Substitutions in a nanobody against an HxlR family regulator

The surface this nanobody covered lay on an HxlR family transcriptional regulator from Cyanophyceae. It ran from helices rich in arginine, across a pair of strands, to a loop of prolines and valines.

The target sequence was: MAALYVLSHGTKRYGELHREIGGISQRMLTRTLRDLERNGLVDRKVYPVVPPMVEYSLTPLGQTLSQVLSSLCEWATVNFPDVEASRNQYDSAEH

The starting nanobody was: EVQLQASGGGLVQPGGSLRLSCAASGIDIDDYFMSWYRQAPGKQREVVATIFDYGLTYYQDSVEGRFTISRDMAKNTVYLQMNSLKPEDTAVYFCNANLDGSPEYEYWGQGTQVTVSS

Backbone model:
Amino acid sequence: MAALYVLSHGTKRYGELHREIGGISQRMLTRTLRDLERNGLVDRKVYPVVPPMVEYSLTPLGQTLSQVLSSLCEWATVNFPDVEASRNQYDSAEH
Amino acid sequence: EVQLQASGGGLVQPGGSLRLSCAASGIDIDDYFMSWYRQAPGKQREVVATIFDYGLTYYQDSVEGRFTISRDMAKNTVYLQMNSLKPEDTAVYFCNANLDGSPEYEYWGQGTQVTVSS
């Protein structure tokens, strides 16, 4: 989820993804990127130079999913006050 | 922690062969670009061979056809088979692991000495 959001802002190097996502281990980020590549959502471009240079970007399919996630985030932002109010009412009733 | 343990160096005559080994711990070599570098006295450290994902390899022109980089995933170990050795191959050889080509995700092993002389 977070990796797709970060990549919606353009092509990234591994270190950029690791810093911008935050709170993710290197092992978890590496596995996440591998899974996204396997599912056809992320393109991993390796430049066969020395030292190697690697870039990550969204595929066309990944862009479509990123748009869906952006709409979900917008919904959450607009409706969070109502969600928070409902949670507060629920929690108060349990006291 | 990450450790790259290089071994297999030694003294050999011109035309001889050596096999270098780099045993990794703390990383899975499948996730990294694995390379061998060398540094001769008074010279800059230079790449010798790199193994990329999907079996793609790179070799320095001076070693192509003589050296072969390979890896054994079960042993988490990278090898450099060095054939037809020449005096100009004399150097300290270093194993390197790099995730994406940046220094942040790069690890170095200790060197192993290779000496080619008559």

Residues are numbered sequentially along each chain, with no antibody numbering scheme. All structures and binding effects described here came from computational prediction, and none was measured in a laboratory. Each variant was built on the best design so far, the incumbent, and compared with it. Substitutions always refer to the binder.

1. Modelling T50I, F52I and Y105D together suggested much poorer binding. In CDR2, Thr50 had only grazed the target's loop, while Phe52 rested on its Pro48 and Pro52. In CDR3, Tyr105 had lain against the target's Tyr14, Gly15 and Gln26 and hydrogen-bonded to its His18. No reliable pose emerged, but a short, charged aspartate seemed a poor replacement for that ring.

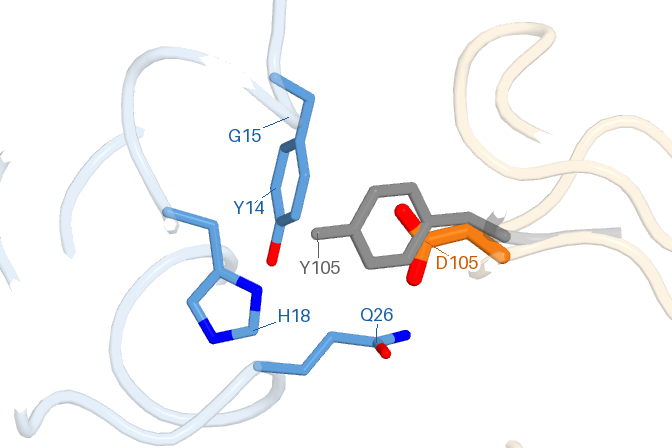
Y105D, laid onto the earlier pose, is shown with target Tyr14, Gly15, His18 and Gln26 (old side chain gray, new one orange, target residues blue). The close-ups each come from a single predicted structure, whose polar contacts are dashed; the text goes by what most predictions agree on, which may be fewer bonds.

2. Introduced into this binder, Y32S, F52D and D53Q were a large predicted setback. Tyr32 in CDR1 had hydrogen-bonded to the target's Gln26, and Asp53 in CDR2 had formed a salt bridge with its Arg44. The variant could not be placed with confidence. Serine probably lacked the reach, glutamine lacked the charge, and aspartate at 52 brought a charge toward nonpolar prolines.

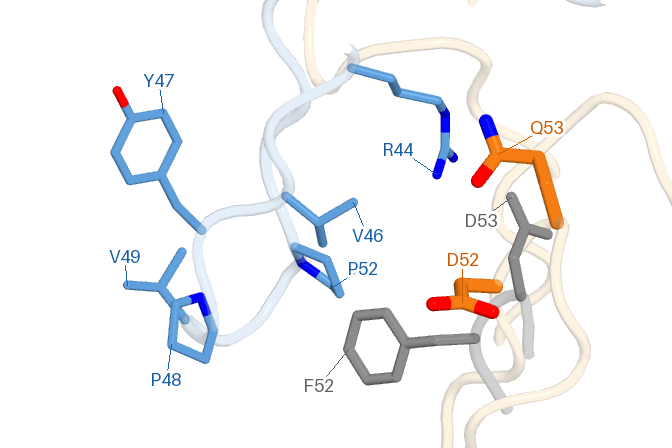
F52D and D53Q are shown with target Arg44, Pro48 and Pro52.

3. When F33W, F52M and Y54F were introduced, predicted binding weakened. Phe33 in CDR1 had sat against the target's Val46, Pro52 and Val54, beside Phe52, while Tyr54 in CDR2 only brushed its Glu37. All three replacements were hydrophobic, yet the pose became uncertain. Tryptophan may have been too bulky there.

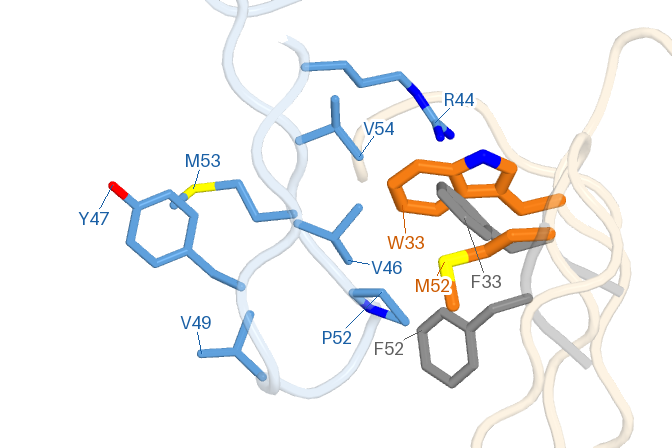
F33W and F52M are shown with target Val46, Pro52 and Val54.

4. After G101I and E104I, both in CDR3, the binder was expected to hold on more loosely than the incumbent. Gly101 had made a backbone-to-backbone hydrogen bond with the target's Pro52, and Glu104 a salt bridge with its Arg19. No dependable structure resulted. Isoleucine could not keep a salt bridge, and its branching may have restricted a backbone that glycine had left free.

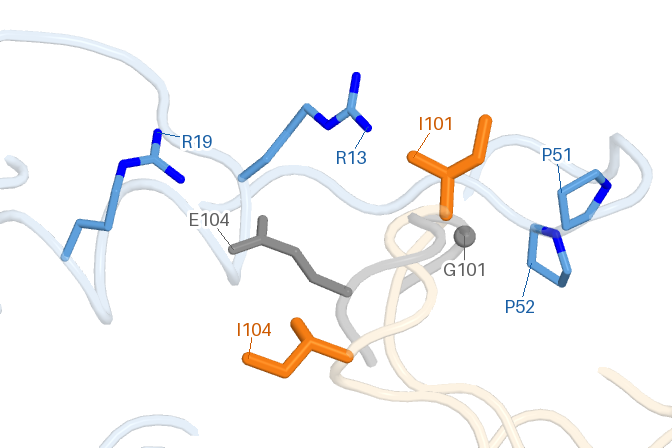
G101I and E104I are shown with target Arg13, Arg19, Pro51 and Pro52.

5. The variant with Y32L, D53F and L99Y was predicted to bind far less tightly than the incumbent. Its placement was unresolved, but the new side chains at 32 and 53 could supply neither the hydrogen bond to the target's Gln26 nor the salt bridge to its Arg44. Leu99 in CDR3 had nestled against the target's Tyr14 and Gln26, where tyrosine may have needed more room.

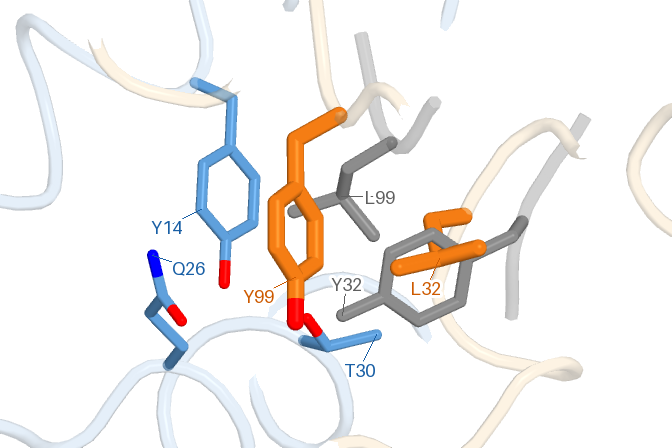
L99Y and Y32L are shown with target Tyr14, Gln26 and Thr30.

6. Modelling F33T, Y54R and Y105F suggested much better binding, and this variant became the incumbent. Thr33 kept only the contact with the target's Pro52. Arg54 formed a salt bridge with the target's Glu37, which tyrosine had scarcely reached, and lay along its Arg44, despite the like charges of Arg44 and Arg34 nearby. Phe105 gave up the hydrogen bond to the target's His18 but packed against that residue, Tyr14 and Gln26. In CDR1, Asp30 gained a salt bridge and a backbone hydrogen bond to the target's Arg34, and Asp31 bonded to its Gln26, while contacts with its Pro48 and Arg13 lapsed. Better charge pairing was a plausible explanation, though no single substitution could be credited.

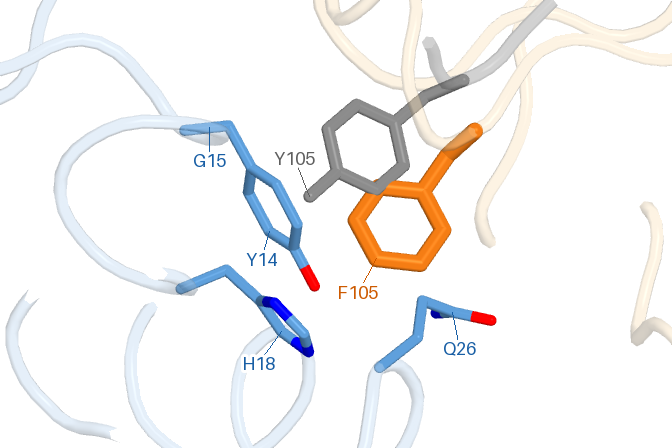
Y105F is shown with target Tyr14, Gly15, His18 and Gln26.

7. Introduced into the new incumbent, Y32Q, L99I and G101A were a severe setback for predicted binding. Gln32 hardly reached the target's Gln26, which tyrosine had both bonded to and leaned on. Ile99 kept leucine's partners, and Ala101 kept the backbone bond to the target's Pro52 while adding contact with its Pro51. However, Asp53 lost its salt bridge to the target's Arg34, and Asp100 in CDR3 exchanged the target's Arg44 for Arg13. These modest changes had apparently disturbed the wider polar network.

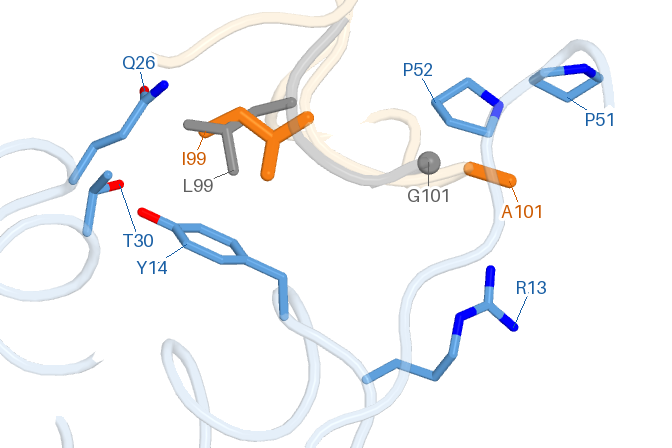
L99I and G101A are shown with target Tyr14, Gln26, Pro51 and Pro52.

8. With T33Q and L99F in place, modelled binding weakened sharply. Gln33 touched the target's Pro52 as threonine had, but Phe99 retained only its Tyr14 and lost Gln26. The binder's Asp31 and Tyr32 also gave up interactions with Gln26, and Asp30 lost its backbone bond to the target's Arg34. Added packing on the target's prolines did not seem to compensate for loosening CDR1 from the helix.

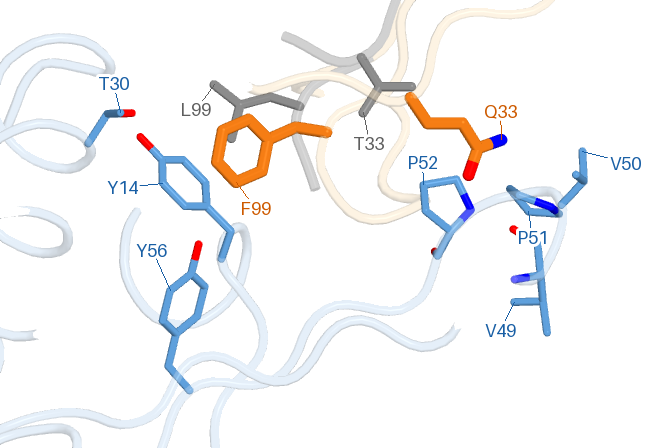
L99F and T33Q are shown with target Tyr14, Thr30 and Pro52.

9. After D53E, Y58E and F105E, the binder was predicted to hold on far more loosely. Asp53 had paired with the target's Arg34 and Arg44, Tyr58 in CDR2 had covered its Val50, and Phe105 had lain on its Tyr14 and His18. No credible pose was found. Even on an arginine-rich target, acids apparently could not stand in for packing rings, and the longer acid at 53 may have fitted poorly.

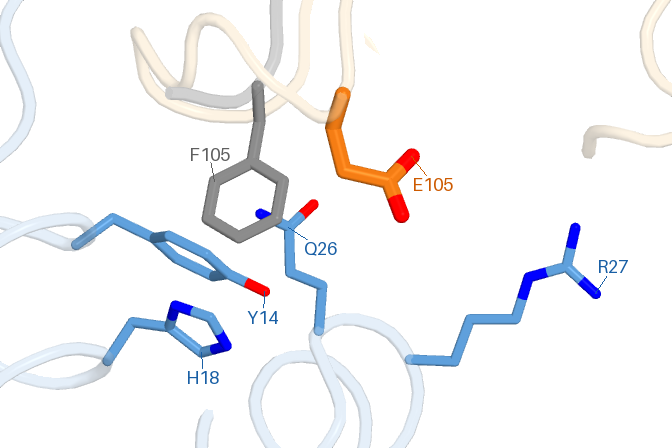
F105E is shown with target Tyr14, His18, Gln26 and Arg27.

10. The D28L, D31Q and D53S variant was expected to bind much less tightly, and its position on the target was uncertain. Asp28 in CDR1 had made no lasting contact, but Asp31 had engaged the target's Gln26, Thr30 and Arg34, and Asp53 both Arg34 and Arg44. Removing acids that faced those arginines was the likely cost.

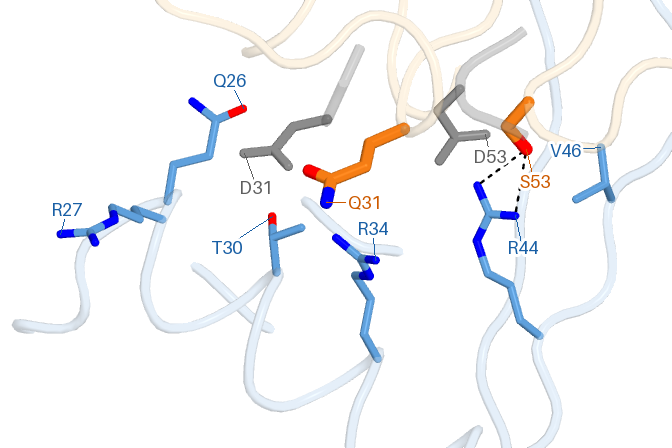
D31Q and D53S are shown with target Gln26, Thr30, Arg34 and Arg44.

11. Modelling N98V, L99W and E104N, all in CDR3, pointed to much poorer binding. Asn98 had only skimmed the target's Pro51 and Pro52. With no trustworthy pose, the explanation was tentative: tryptophan may have crowded leucine's place by the target's Tyr14 and Gln26, and asparagine offered no charge to its Arg19.

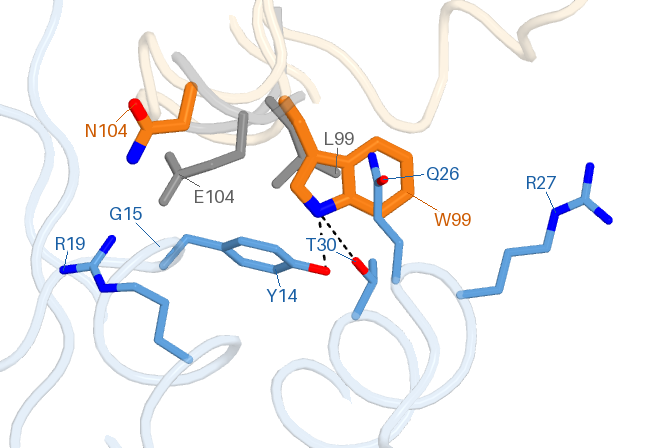
L99W and E104N are shown with target Tyr14, Arg19 and Gln26.

12. Together, T33F and F52T were a predicted setback. The restored Phe33 reached the target's Val54 as well as Pro52, whereas Thr52 all but lost phenylalanine's contact with that proline. Despite some new contacts along the loop and strand, Asp30 lost its salt bridge to the target's Arg34, and Asp31 let go of its Gln26 and Thr30. The binder seemed to have gained on one side at the expense of CDR1's hold on the helix.

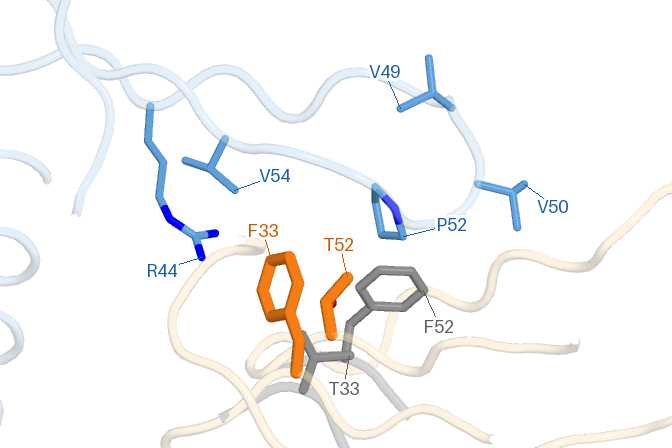
T33F and F52T are shown with target Val50, Pro52 and Val54.

13. When S35F and F105D were introduced, predicted binding fell steeply, and no pose stood out. Ser35 in CDR1 had been just within reach of the target's Val50, where a ring may have been hard to accommodate. Aspartate at 105 again removed the aromatic face that had met the target's Tyr14, His18 and Gln26.

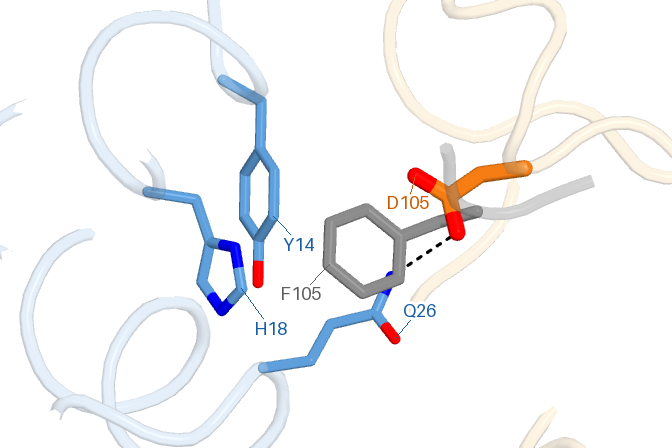
F105D is shown with target Tyr14, His18 and Gln26.

14. After D30N, Y58M and G101E, the binder's modelled grip was looser than the incumbent's. Asn30 kept the backbone bond to the target's Arg34 but not the salt bridge, and Met58 moved from its Val50 to Pro48. Glu101 kept the backbone bond to the target's Pro52 and added a salt bridge with its Arg13. Meanwhile, Asp100 lost the target's Arg44 and Val54, and framework Val47 lost its Val50. The new charge pair apparently did not repay these losses.

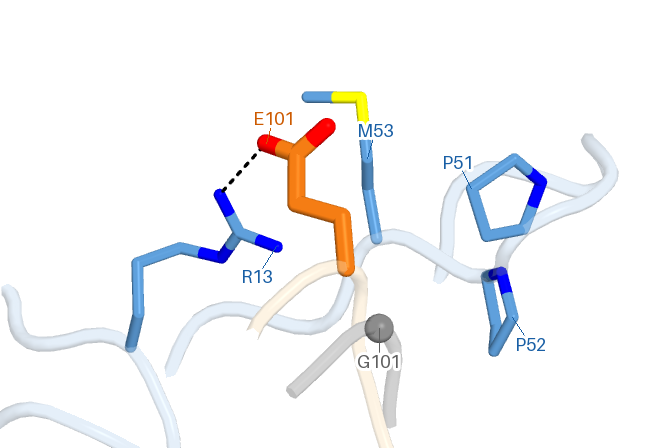
G101E is shown with target Arg13, Pro51 and Pro52.

15. The T50Y, D100E and F105V variant was predicted to bind far less tightly. Tyr50 added a hydrogen bond to the backbone of the target's Val49, and Glu100 preserved aspartate's contacts with its Tyr14, Arg44, Val54 and Tyr56. Val105, however, reached only the target's Gln26, and CDR1 lost interactions with Gln26 and Arg34. Hydrophobicity at 105 was perhaps insufficient without the breadth of a ring.

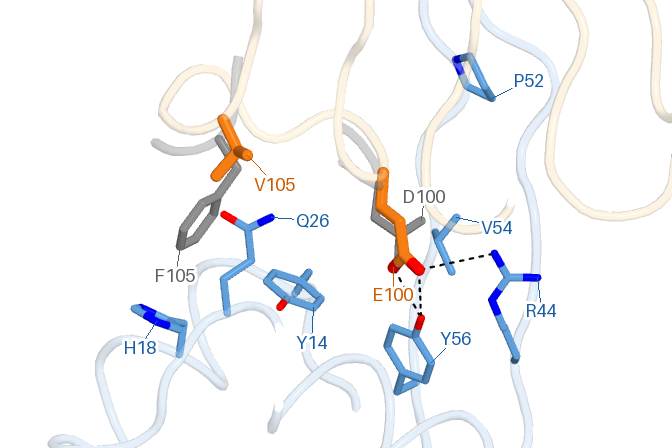
D100E and F105V are shown with target Tyr14, His18, Gln26, Arg44 and Tyr56.

16. Modelling D100Y and G101Y suggested much poorer binding, with no convincing placement. Asp100 had combined a salt bridge to the target's Arg44 with a hydrogen bond to its Tyr56, and Gly101 had lain backbone to backbone with its Pro52. Two large rings removed the charge and probably obstructed that close approach.

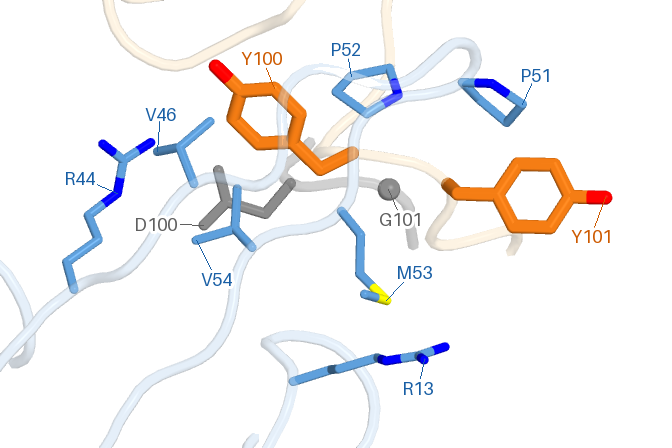
D100Y and G101Y are shown with target Arg44, Pro52 and Val54.

17. Introduced together, F52T and E106D were a predicted improvement, and this variant became the incumbent. Thr52 made only slight contact with the target's Pro52, and neither acid at 106, in CDR3, touched the target consistently. Asn98 settled on the target's Pro51 and Asp100 gained a backbone-to-backbone bond with its Val54, while Thr33 and Thr50 lost their packing on the loop. The contacts did not clearly explain the gain. F52T had also appeared in variant 12, so its value may have depended on its companions.

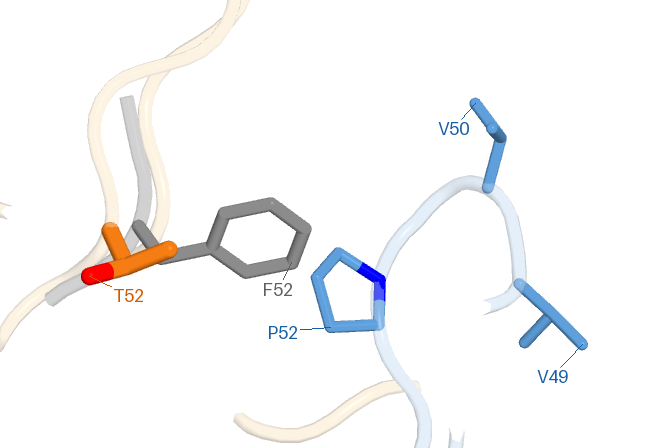
F52T is shown with target Val49, Val50 and Pro52.

18. When D31N, R54N and E104D were introduced into that design, predicted binding weakened greatly and the pose became doubtful. Asp31 had met the target's Gln26 and Thr30, Arg54 its Glu37, and Glu104 its Arg19. The asparagines removed two charges, and aspartate may have been too short to reach Arg19.

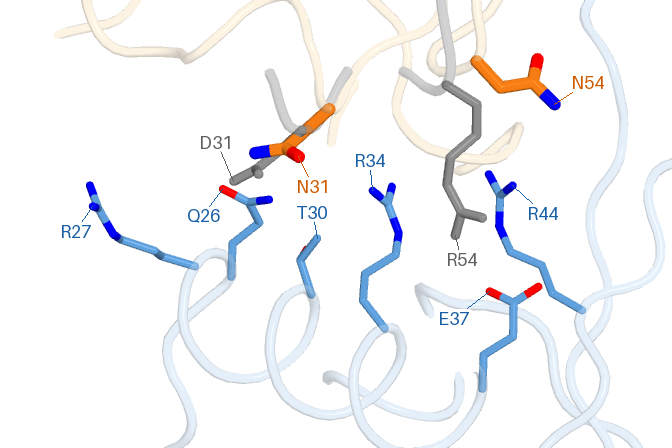
D31N and R54N are shown with target Gln26, Thr30, Glu37 and Arg44.

19. After Y32K and D100N, the binder was expected to hold on far more loosely. Lys32 still hydrogen-bonded to the target's Gln26 but lacked tyrosine's packing. Asn100 bonded to the target's Arg44 and Tyr56, but without the salt bridge or the backbone bond to its Val54. Asp30, Asp31 and Gly101 each lost a polar contact too. Making the binder more positive plausibly suited this basic surface poorly.

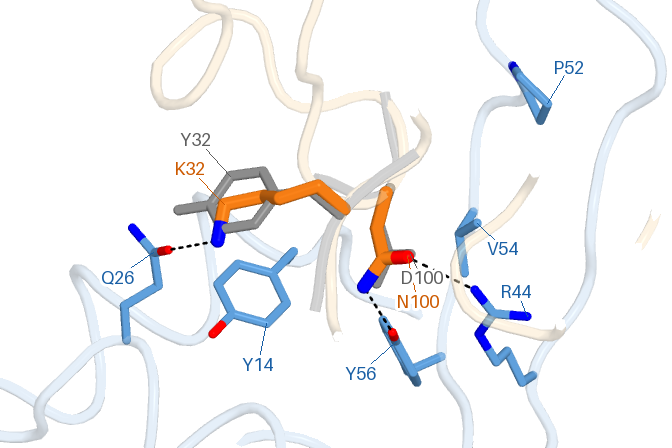
D100N and Y32K are shown with target Gln26, Arg44, Val54 and Tyr56.

The best design overall was variant 17, carrying F33T, F52T, Y54R, Y105F and E106D. It was predicted to bind far better than the starting nanobody, with a confidently modelled interface.

Its sequence was: EVQLQASGGGLVQPGGSLRLSCAASGIDIDDYTMSWYRQAPGKQREVVATITDRGLTYYQDSVEGRFTISRDMAKNTVYLQMNSLKPEDTAVYFCNANLDGSPEFDYWGQGTQVTVSS

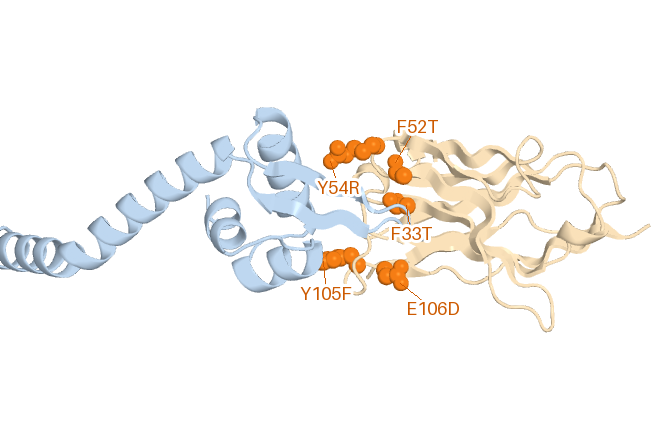
The final complex is shown with the target pale blue, the binder pale orange and side chains that differ from the start as orange spheres.

So what did this target want? Since substitutions always came in groups, the lessons were inferences. The predictions favored acids placed against the target's arginines: Asp30 at Arg34, Asp53 between Arg34 and Arg44, Asp100 at Arg44, and Glu104 at Arg19. The binder's Arg54 supplied the opposite charge for the target's Glu37. Around the target's Gln26, they favored hydrogen bonds from Asp31 and Tyr32, with Leu99 and an aromatic ring at 105 also packing on the target's Tyr14.

Beside the target's proline loop, the predictions favored a compact binder surface, with glycine at 101, threonines at 33 and 52, and framework Val47 against the target's Val50. The changes to avoid were neutralizing or resizing the paired acids, putting an acid or a small side chain at 105, and adding bulk at 99 to 101. Extra contacts with the loop repeatedly failed to improve predicted binding when polar contacts with the target's Gln26, Arg34 or Arg44 were lost.